# Reading an antibody interface on a Clostridium XRE-family regulator

The surface this antibody covers is largely helical, with nonpolar side chains lying beside a stretch of lysine, glutamine and serine that runs into a loop. It belongs to a Clostridium transcriptional regulator with an XRE-family helix-turn-helix domain.

Target sequence: MRSNLVFARGEKSQQDVARDIGISQKTLSALERGYRNPSIDLMKKIQSYYQVSMITLFEDIFAF

Starting antibody Fv: VH: EVQLVQSGAEVKKPGESLKISCKGSGYTFTSYSIGWVRQMPGKGLEWMGDIVPRNSRTYYSEKFKVQVTISADKSISTAYLQWSSLKASDTAMYYCARVNYWLNEGFDYWGQGTLVTVSS VL: DIVMTQTPLSLSVTPGQPASISCRSSQSLPIIFSLIFLHWYLQKPGQSPQLLIYELSNRFEGVPDRFSGSGSGTDFTLKISRVEAEDVGVYYCMQSLRRPPTFGQGTKVEIK

Predicted complex (target, then binder):
């Protein structure tokens, strides 16, 4: 579970956010649960949508 | 054309309050964060904090978080930096800059700066 | 905080000659999925800073190709292949990997 990604969505539905970003709701759910990793372009789109750094949203990918 | 236009220079005395502004135009204001950067006379650049105008979420440098308040009014595409009680050490140039998350938080456009002078 | 250290702090260059500016970070800025959180700015005399290079090596719009950035780990370099009069000013590196974003102390480039 990517808790910072879920927190950034807040009270918005996965369906609404997925539509705004241009991905399926199933894809957004998989990203939030940590079952899939996004492409670089998708990470940039998501961080631009939320105005939150990808470092924060995807802590597990950027752990080092 | 993306522009950030800041309020004019200020001459103040210690203890006075101040609110300076940064108006964005030529882009969707709520799609980008606005950062504030201080440049003391003859010195380099210091990040003070930023704001997400859509929801007013703010982040502050530890150095500045008790000294200033960052806010925005998205209905007029304007961000603000304010002091409740100025000190002589607040004398500096203050820039606003647009934070571009597509560029991994490069500050892609800057305001012209607001010179704040605080003297007895 | 990640400290960014620039060398030299001042540089005088004959017009048409190359210039090189070093920026060192106190912590590694790793390359993850070809992502790099290092940027360069130019502040010309009497002007606001302007974005020059983003993500290590990408020139921002309108930036001439005589500017290039490179580096990895803790060591980063901005190069100007042929310095022109309009390139005078103070150059800053900045990291955006960890909050707070931090700038180097600046490198003043002058024409001699």
């Amino acid at each position: 579970m990517r808790s910072n990604l879920v927190f950034a969505r807040g009270e918005k539905s996965q369906q609404d956010v997925a539509r705004d970003i241009g991905i399926s709701q199933k894809t957004l759910s998989a990203l939030e649960r940590g079952y899939r990793n996004p492409s670089i372009d998708l990470m940039k789109k998501i961080q631009s949508y939320y105005q939150v750094s990808m470092i924060t949203l995807f802590e597990d990918i950027f752990a080092f | 054309e993306v522009q950030l236009v800041q309020s004019g220079a200020e001459v103040k005395k210690p203890g006075e309050s101040l609110k300076i502004s940064c108006k964005g135009s030529g882009y969707t204001f709520t799609s980008y964060s606005i950062g504030w950067v201080r440049q003391m006379p003859g010195k380099g650049l210091e990040w003070m904090g930023d704001i997400v105008p859509r929801n007013s979420r703010t982040y502050y440098s530890e150095k500045f978080k008790v000294q200033v308040t960052i806010s925005a009014d998205k209905s007029i595409s304007t961000a603000y930096l304010q002091w409740s009680s100025l000190k002589a050490s607040d004398t500096a140039m203050y820039y606003c800059a647009r934070v571009n998350y597509w560029l991994n938080e490069g500050f892609d456009y800057w305001g012209q700066g607001t010179l704040v002078t605080v003297s007895s | 905080d990640i400290v960014m250290t620039q060398t030299p702090l001042s540089l005088s260059v004959t017009p048409g000659q190359p210039a090189s500016i070093s920026c060192r970070s106190s912590q590694s800025l790793p390359i993850i999925f070809s992502l790099i959180f290092l940027h360069w700015y130019l502040q010309k005399p009497g002007q606001s800073p302007q974005l020059l290079i983003y993500e290590l090596s990408n020139r921002f719009e309108g930036v001439p190709d005589r500017f290039s950035g490179s580096g990895s780990g803790t060591d980063f370099t901005l190069k100007i292949s042929r310095v022109e009069a309009e390139d005078v000013g103070v150059y800053y590196c900045m990291q955006s990997l960890r909050r707070p974003p931090t700038f180097g102390q600046g490198t003043k480039v002058e024409i001699k």

Numbering runs sequentially along each chain, not by an antibody scheme. Antibody residues are marked heavy-chain or light-chain, and each variant is made from the parent, the best design so far. However plausible they look, the structures and binding effects here are computed, not measured.

## The light-chain loops and CDR-H3

What happens with light-chain P30F + F37W, both in CDR-L1? The proline has no lasting target contact, while the phenylalanine rests on target M54, I55 and F62.

Result: Predicted binding is stronger, and this variant becomes the parent. Light-chain W37 lies against target M54 and I55, while light-chain F30 finds no steady partner. The larger indole may cover the nonpolar patch better, but neither mutation is tested alone.

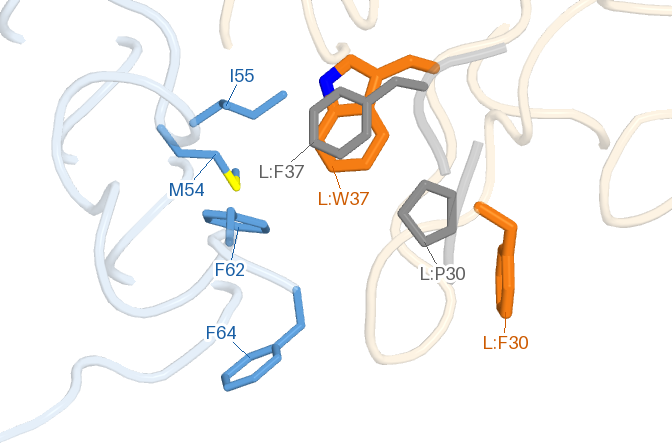
Light-chain P30F + F37W near target M54, I55, F62 and F64, with old side chains gray, new ones orange and target residues blue. These views use one predicted model apiece and draw its polar contacts as dashes; some don't hold up in repeat predictions, and the text doesn't count them.

How does heavy-chain Y101T + light-chain E55Y fare? The CDR-H3 tyrosine lies across target Q47, S48, Q51, V52 and S53, hydrogen bonding with Q47 and Q51. The CDR-L2 glutamate forms a salt bridge with target K44.

Result: This is a far poorer predicted binder. No reliable bound arrangement emerges, so new contacts cannot be read. Losing the broad ring, the charge pair or both could be responsible.

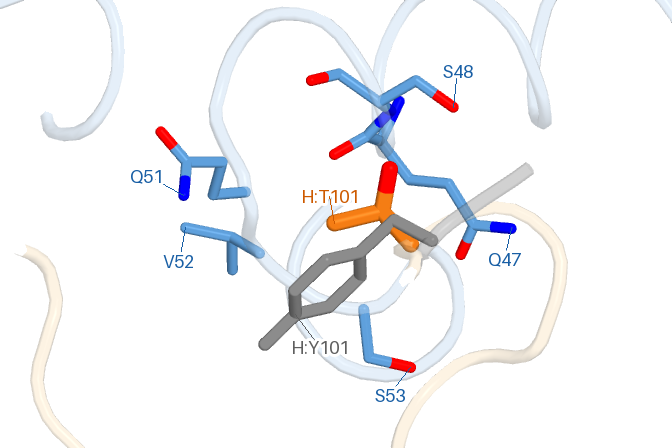
Heavy-chain Y101T, overlaid on the parent's pose, with target Q47, S48, Q51, V52 and S53.

What about heavy-chain T30L + W102D? The CDR-H1 threonine grazes target Q51. The CDR-H3 tryptophan leans on target K44 and K45 and makes backbone hydrogen bonds with K44 and S48.

Result: Predicted binding is greatly reduced. Heavy-chain L30 still only grazes Q51, while heavy-chain D102 hydrogen bonds with K44 and S48 but loses the packing and forms no salt bridge. Lysines have long hydrocarbon stems, which here may suit a ring better than a short acid, though the leucine could share the blame.

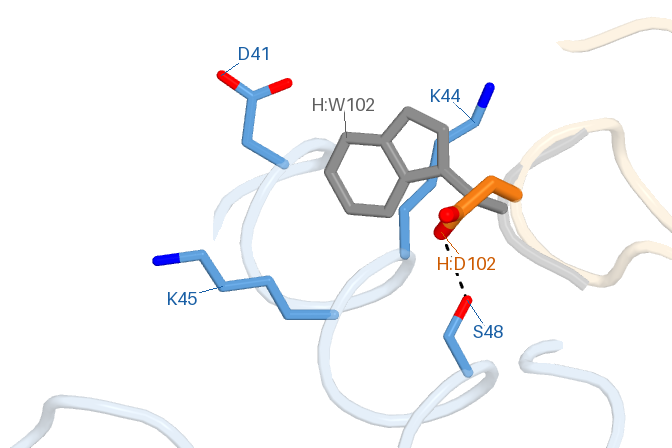
Heavy-chain W102D beside target D41, K44, K45 and S48.

What follows from heavy-chain S31L + light-chain W37E? The CDR-H1 serine lightly brushes target S48 and Q51, and the tryptophan covers target M54 and I55.

Result: The pair is computed to be strongly unfavorable, and the antibody cannot be placed with confidence. A carboxylate facing methionine and isoleucine is a likely cost, although its effect is not separated from the leucine's.

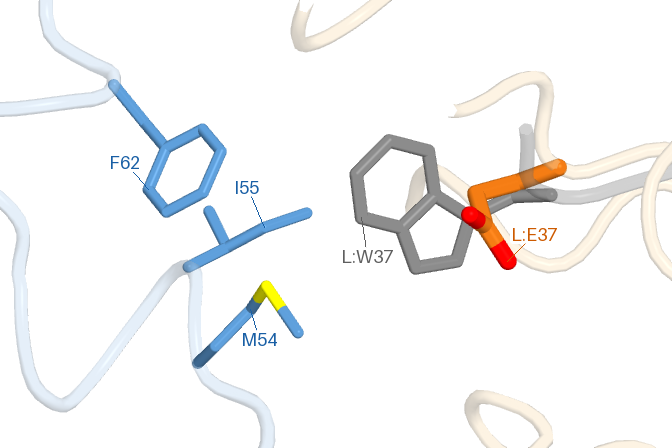
Light-chain W37E, superimposed on the parent's pose, near target M54, I55 and F62.

Where does heavy-chain S33F + Y101F + light-chain I32V lead? The CDR-H1 serine hydrogen bonds to target Q51, the tyrosine spans the surface from target Q47 to S53, and the CDR-L1 isoleucine touches target F62.

Result: Predicted binding is much weaker, with no dependable model of the complex. Both phenylalanines remove a hydroxyl near Q51, and the one replacing serine may also crowd it, but the individual effects are unknown.

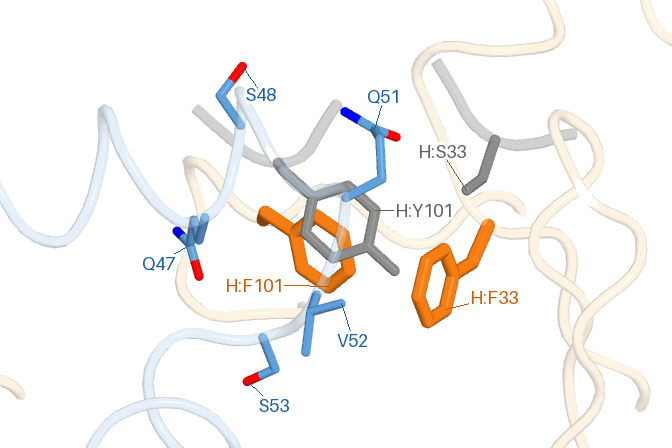
Heavy-chain S33F + Y101F around target Q47, S48, Q51, V52 and S53.

## Charged side chains around the interface

What does heavy-chain E105Q do? In the parent, this CDR-H3 glutamate makes only glancing contact with target S53.

Result: The mutation is predicted to improve binding and is carried forward. Heavy-chain Q105 hydrogen bonds to S53. An amide can donate as well as accept hydrogen bonds, and it is probably easier to shield from water than an unpaired charge.

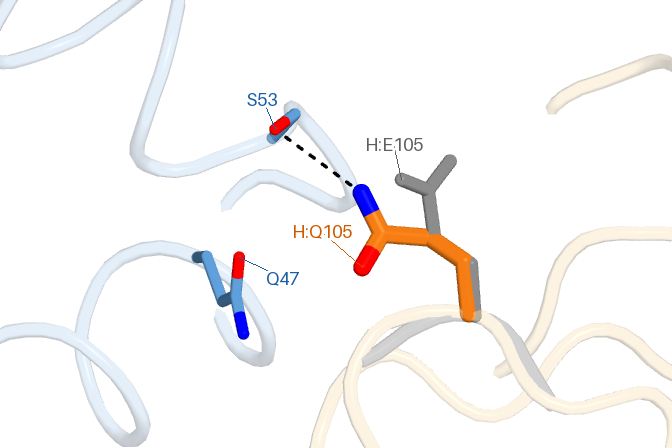
Heavy-chain E105Q with target Q47 and S53.

And light-chain E55D? The glutamate pairs with target K44, and aspartate offers the same charge on a side chain one carbon shorter.

Result: Predicted binding is weaker. The aspartate scarcely reaches K44, suggesting that the salt bridge needs glutamate's length. Heavy-chain W102 also loses its backbone bond to K44 and light-chain L35 leaves target M54, although light-chain F33 gains contact with target M43 and I61.

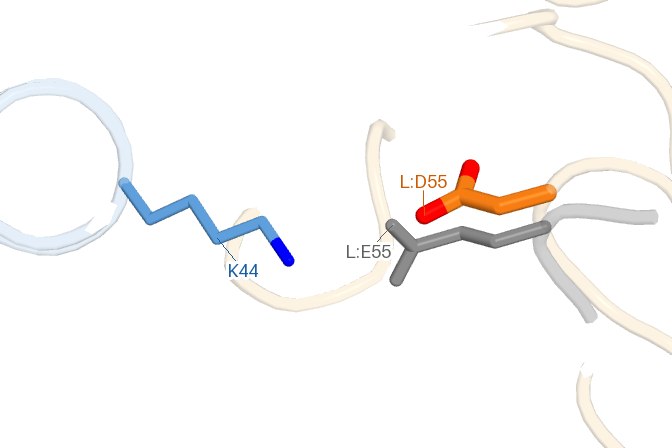
Light-chain E55D next to target K44.

How does heavy-chain R54M turn out? This CDR-H2 arginine sits near the like charge of target K12, and it hydrogen bonds to target Q51 and the backbone of target Y49.

Result: The variant is a poorer predicted binder. Methionine makes no persistent contact, and heavy-chain Q105 loses its bond to target S53. The arginine's hydrogen bonds appear to outweigh any repulsion from K12.

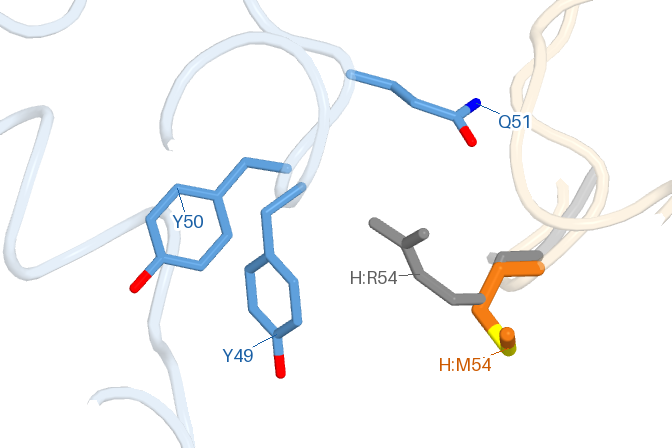
Heavy-chain R54M near target Y49, Y50 and Q51.

What comes of heavy-chain S31T + Y101M + light-chain E55R? The serine skims target S48 and Q51, the tyrosine covers those residues and their neighbors, and the glutamate is paired with target K44.

Result: Together they are predicted to impair binding severely, and the bound position is uncertain. Arginine would put a positive charge opposite K44, and methionine lacks tyrosine's flat ring and hydroxyl. Either could contribute.

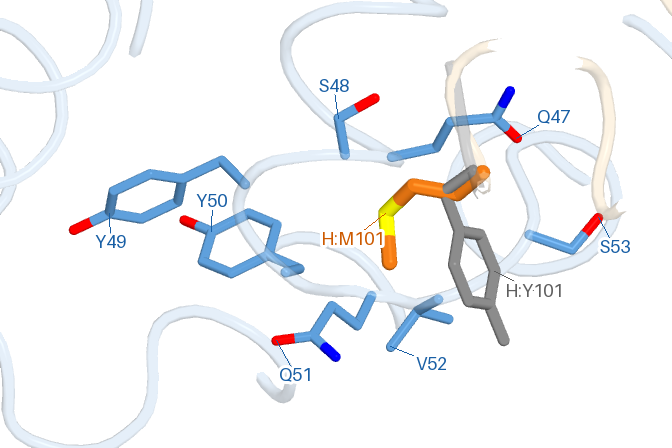
Heavy-chain Y101M, laid over the parent's pose, with target Q47 through S53.

## Around target Q51 and across to the light chain

What is the effect of heavy-chain S33T + V52N + light-chain R99T? The serine hydrogen bonds to target Q51, the CDR-H2 valine rests against it, and the CDR-L3 arginine has no regular target contact.

Result: The combination is computed to be favorable and becomes the parent. Heavy-chain T33 keeps the hydrogen bond and adds a backbone one, while heavy-chain N52 both touches and bonds to Q51. Heavy-chain T30 and S31 gain backbone bonds to Q51 as heavy-chain Y32 loses its own, and light-chain T99 remains without a steady partner. A better satisfied glutamine is the likely reason, though no single mutation can be credited.

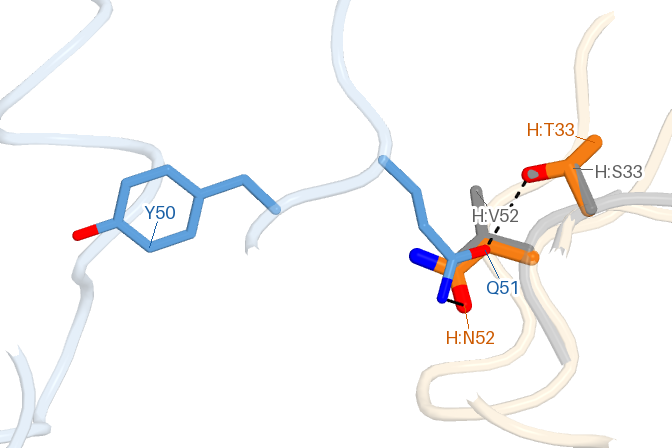
Heavy-chain S33T + V52N beside target Y50 and Q51.

What happens next door, with heavy-chain Y32T? This CDR-H1 tyrosine now has only marginal contact with target Q51.

Result: Predicted binding is reduced. The threonine's contact is just as marginal, but heavy-chain T30 loses its backbone bond to Q51, and heavy-chain N52 loses both its bond and its packing there. The ring may help by holding its neighbors in position.

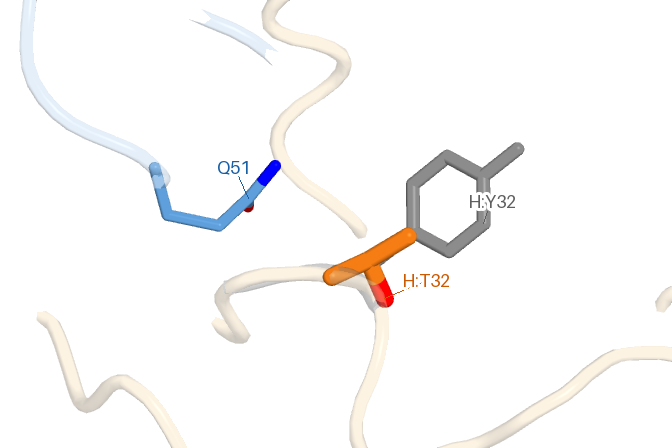
Heavy-chain Y32T with target Q51.

How about heavy-chain T33D + R54K + light-chain I32E? In this parent, the threonine hydrogen bonds to target Q51, the arginine just brushes target Y49 and Q51, and the isoleucine lies against target F64.

Result: This variant is a much poorer predicted binder, for which no trustworthy pose is found. Acids beside F64 and within the Q51 network could both be costly to strip of water, but the three mutations cannot be disentangled.

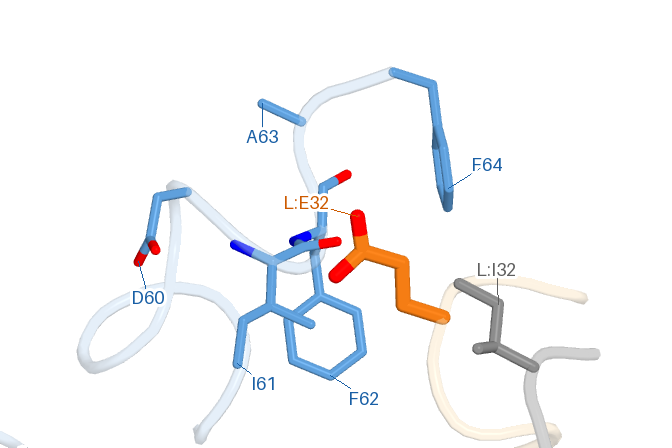
Light-chain I32E, overlaid on the parent's pose, near target D60 through F64.

## CDR-L1, CDR-H3 and the target helices

What does light-chain F33Y + L35R bring? Both original CDR-L1 residues contact target I40, and the leucine also nestles against target M54 and F62.

Result: Predicted binding is far weaker, and the antibody shifts on the target. Light-chain Y33 now meets target A8, while light-chain R35 bonds to the backbone of target S48 and lies on Q51. Hydrogen bonds from heavy-chain N52 to Q51 and heavy-chain W102 to S48 disappear. The nonpolar patch probably accommodates this more polar pair poorly.

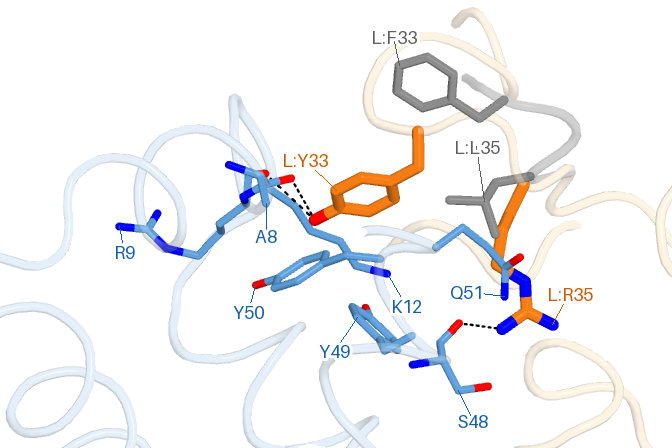
Light-chain F33Y + L35R, with the parent laid onto the new pose, near target A8, R9, K12 and S48 through Q51.

What should we expect of heavy-chain Y101T + light-chain W37N + E55W? The tyrosine reaches from target Q47 to S53, the tryptophan sits on target M54 and I55, and the glutamate holds target K44.

Result: The set is computed to be highly unfavorable and yields no convincing complex. It alters three separate contact sites, so any or all of them may account for the loss.

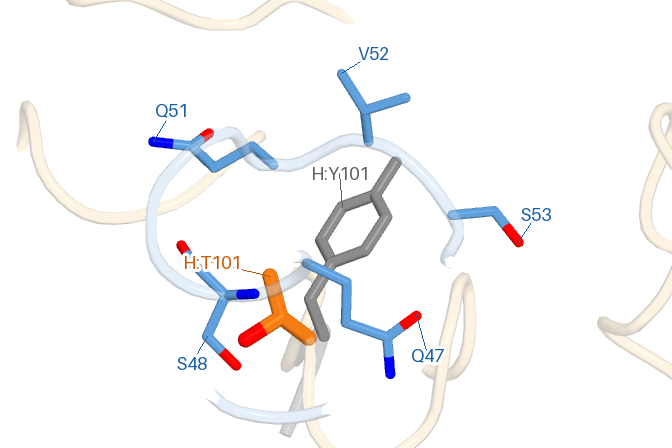
Heavy-chain Y101T from this variant, placed on the parent's pose, with target Q47, S48, Q51, V52 and S53.

What does heavy-chain Y101S do by itself? The tyrosine contacts target Q47, S48, Q51, V52 and S53, with a backbone bond to Q47 and a side-chain bond to the backbone of Q51.

Result: Predicted binding is sharply reduced. Serine keeps the backbone bond and the contact with Q47 and S48, but no longer reaches Q51, V52 or S53. Heavy-chain N52 loses its bond to Q51 and heavy-chain W102 its bond to S48, and new packing by heavy-chain W102 on S48 and heavy-chain Q105 on S53 does not compensate. This variant isolates the position and suggests that the tyrosine's span from helix to loop matters.

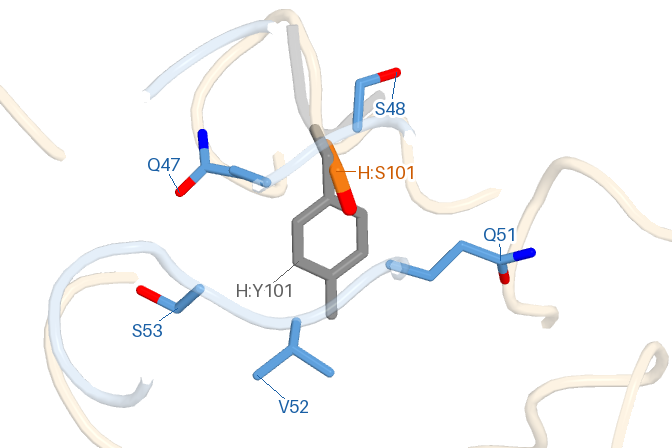
Heavy-chain Y101S against target Q47, S48, Q51, V52 and S53.

How does light-chain L35E fare? The leucine sits among target I40, M54 and F62.

Result: The mutation is predicted to impair binding. Glutamate still touches I40 and gains a salt bridge to target K44, and light-chain F33 picks up target M43, but the contacts with M54 and F62 are gone. The charge pair apparently does not repay the lost nonpolar packing.

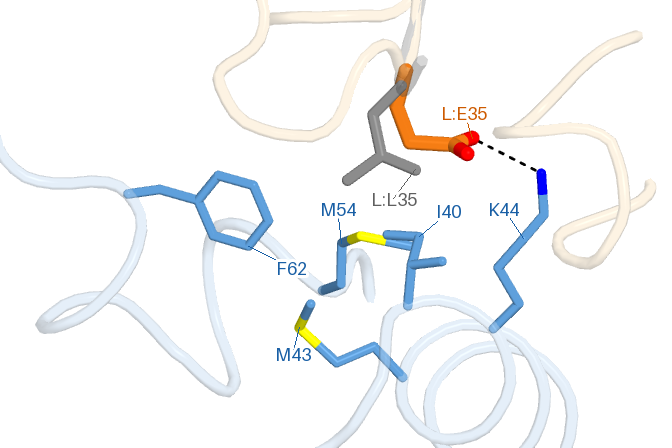
Light-chain L35E among target I40, M43, K44, M54 and F62.

What of heavy-chain N104D? This CDR-H3 asparagine hydrogen bonds to target Q47.

Result: Predicted binding is weaker. Aspartate keeps the bond and adds a salt bridge to target K44, while light-chain F33 gains contact with target M43, so the contacts do not explain the outcome. One possibility is that burying another acid costs more than it returns when K44 already has light-chain E55 as a partner.

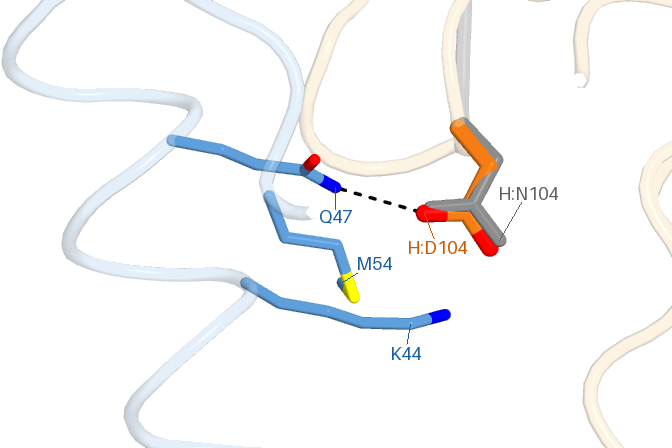
Heavy-chain N104D near target K44, Q47 and M54.

## The whole interface

The best design carries heavy-chain S33T + V52N + E105Q and light-chain P30F + F37W + R99T. It is a far better predicted binder than the starting antibody, and its interface is modelled with confidence.

Final sequence: VH: EVQLVQSGAEVKKPGESLKISCKGSGYTFTSYTIGWVRQMPGKGLEWMGDINPRNSRTYYSEKFKVQVTISADKSISTAYLQWSSLKASDTAMYYCARVNYWLNQGFDYWGQGTLVTVSS VL: DIVMTQTPLSLSVTPGQPASISCRSSQSLFIIFSLIWLHWYLQKPGQSPQLLIYELSNRFEGVPDRFSGSGSGTDFTLKISRVEAEDVGVYYCMQSLRTPPTFGQGTKVEIK

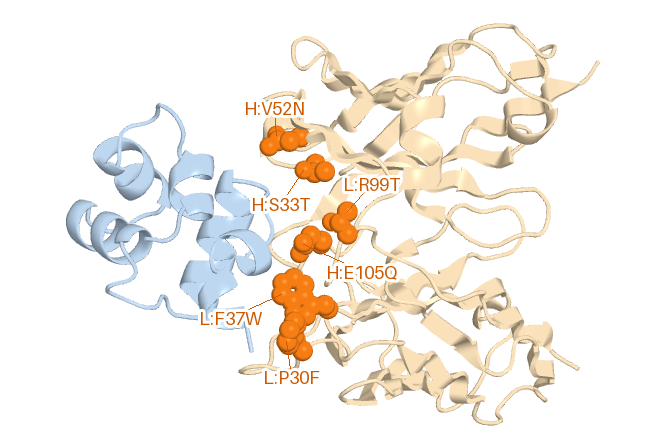
The final complex, with the target pale blue, the antibody pale orange and side chains that differ from the start as orange spheres.

So what does this target want from a binder? Around target Q51, the predictions favor compact, neutral hydrogen-bonding groups: heavy-chain T33 and N52, supported by backbone bonds from heavy-chain T30 and S31. They also favor keeping heavy-chain Y32 and R54, although both touch the target only lightly in the final design. In CDR-H3 they favor large aromatics, most clearly heavy-chain Y101 across helix and loop, and probably heavy-chain W102 over target K44 and K45.

On the nonpolar patch of target I40, M54, I55, F62 and F64, the predictions favor hydrophobic light-chain residues. The evidence is most direct for light-chain L35, with light-chain I32, F33, W37 and L97 around it and light-chain F30 reaching F64 in the final model.

For charge, they favor light-chain E55, long enough to reach target K44, and amides over acids at heavy-chain positions 104 and 105. They argue against shrinking the central aromatics, putting charges on the nonpolar patch, and assuming that one more salt bridge to K44 will help.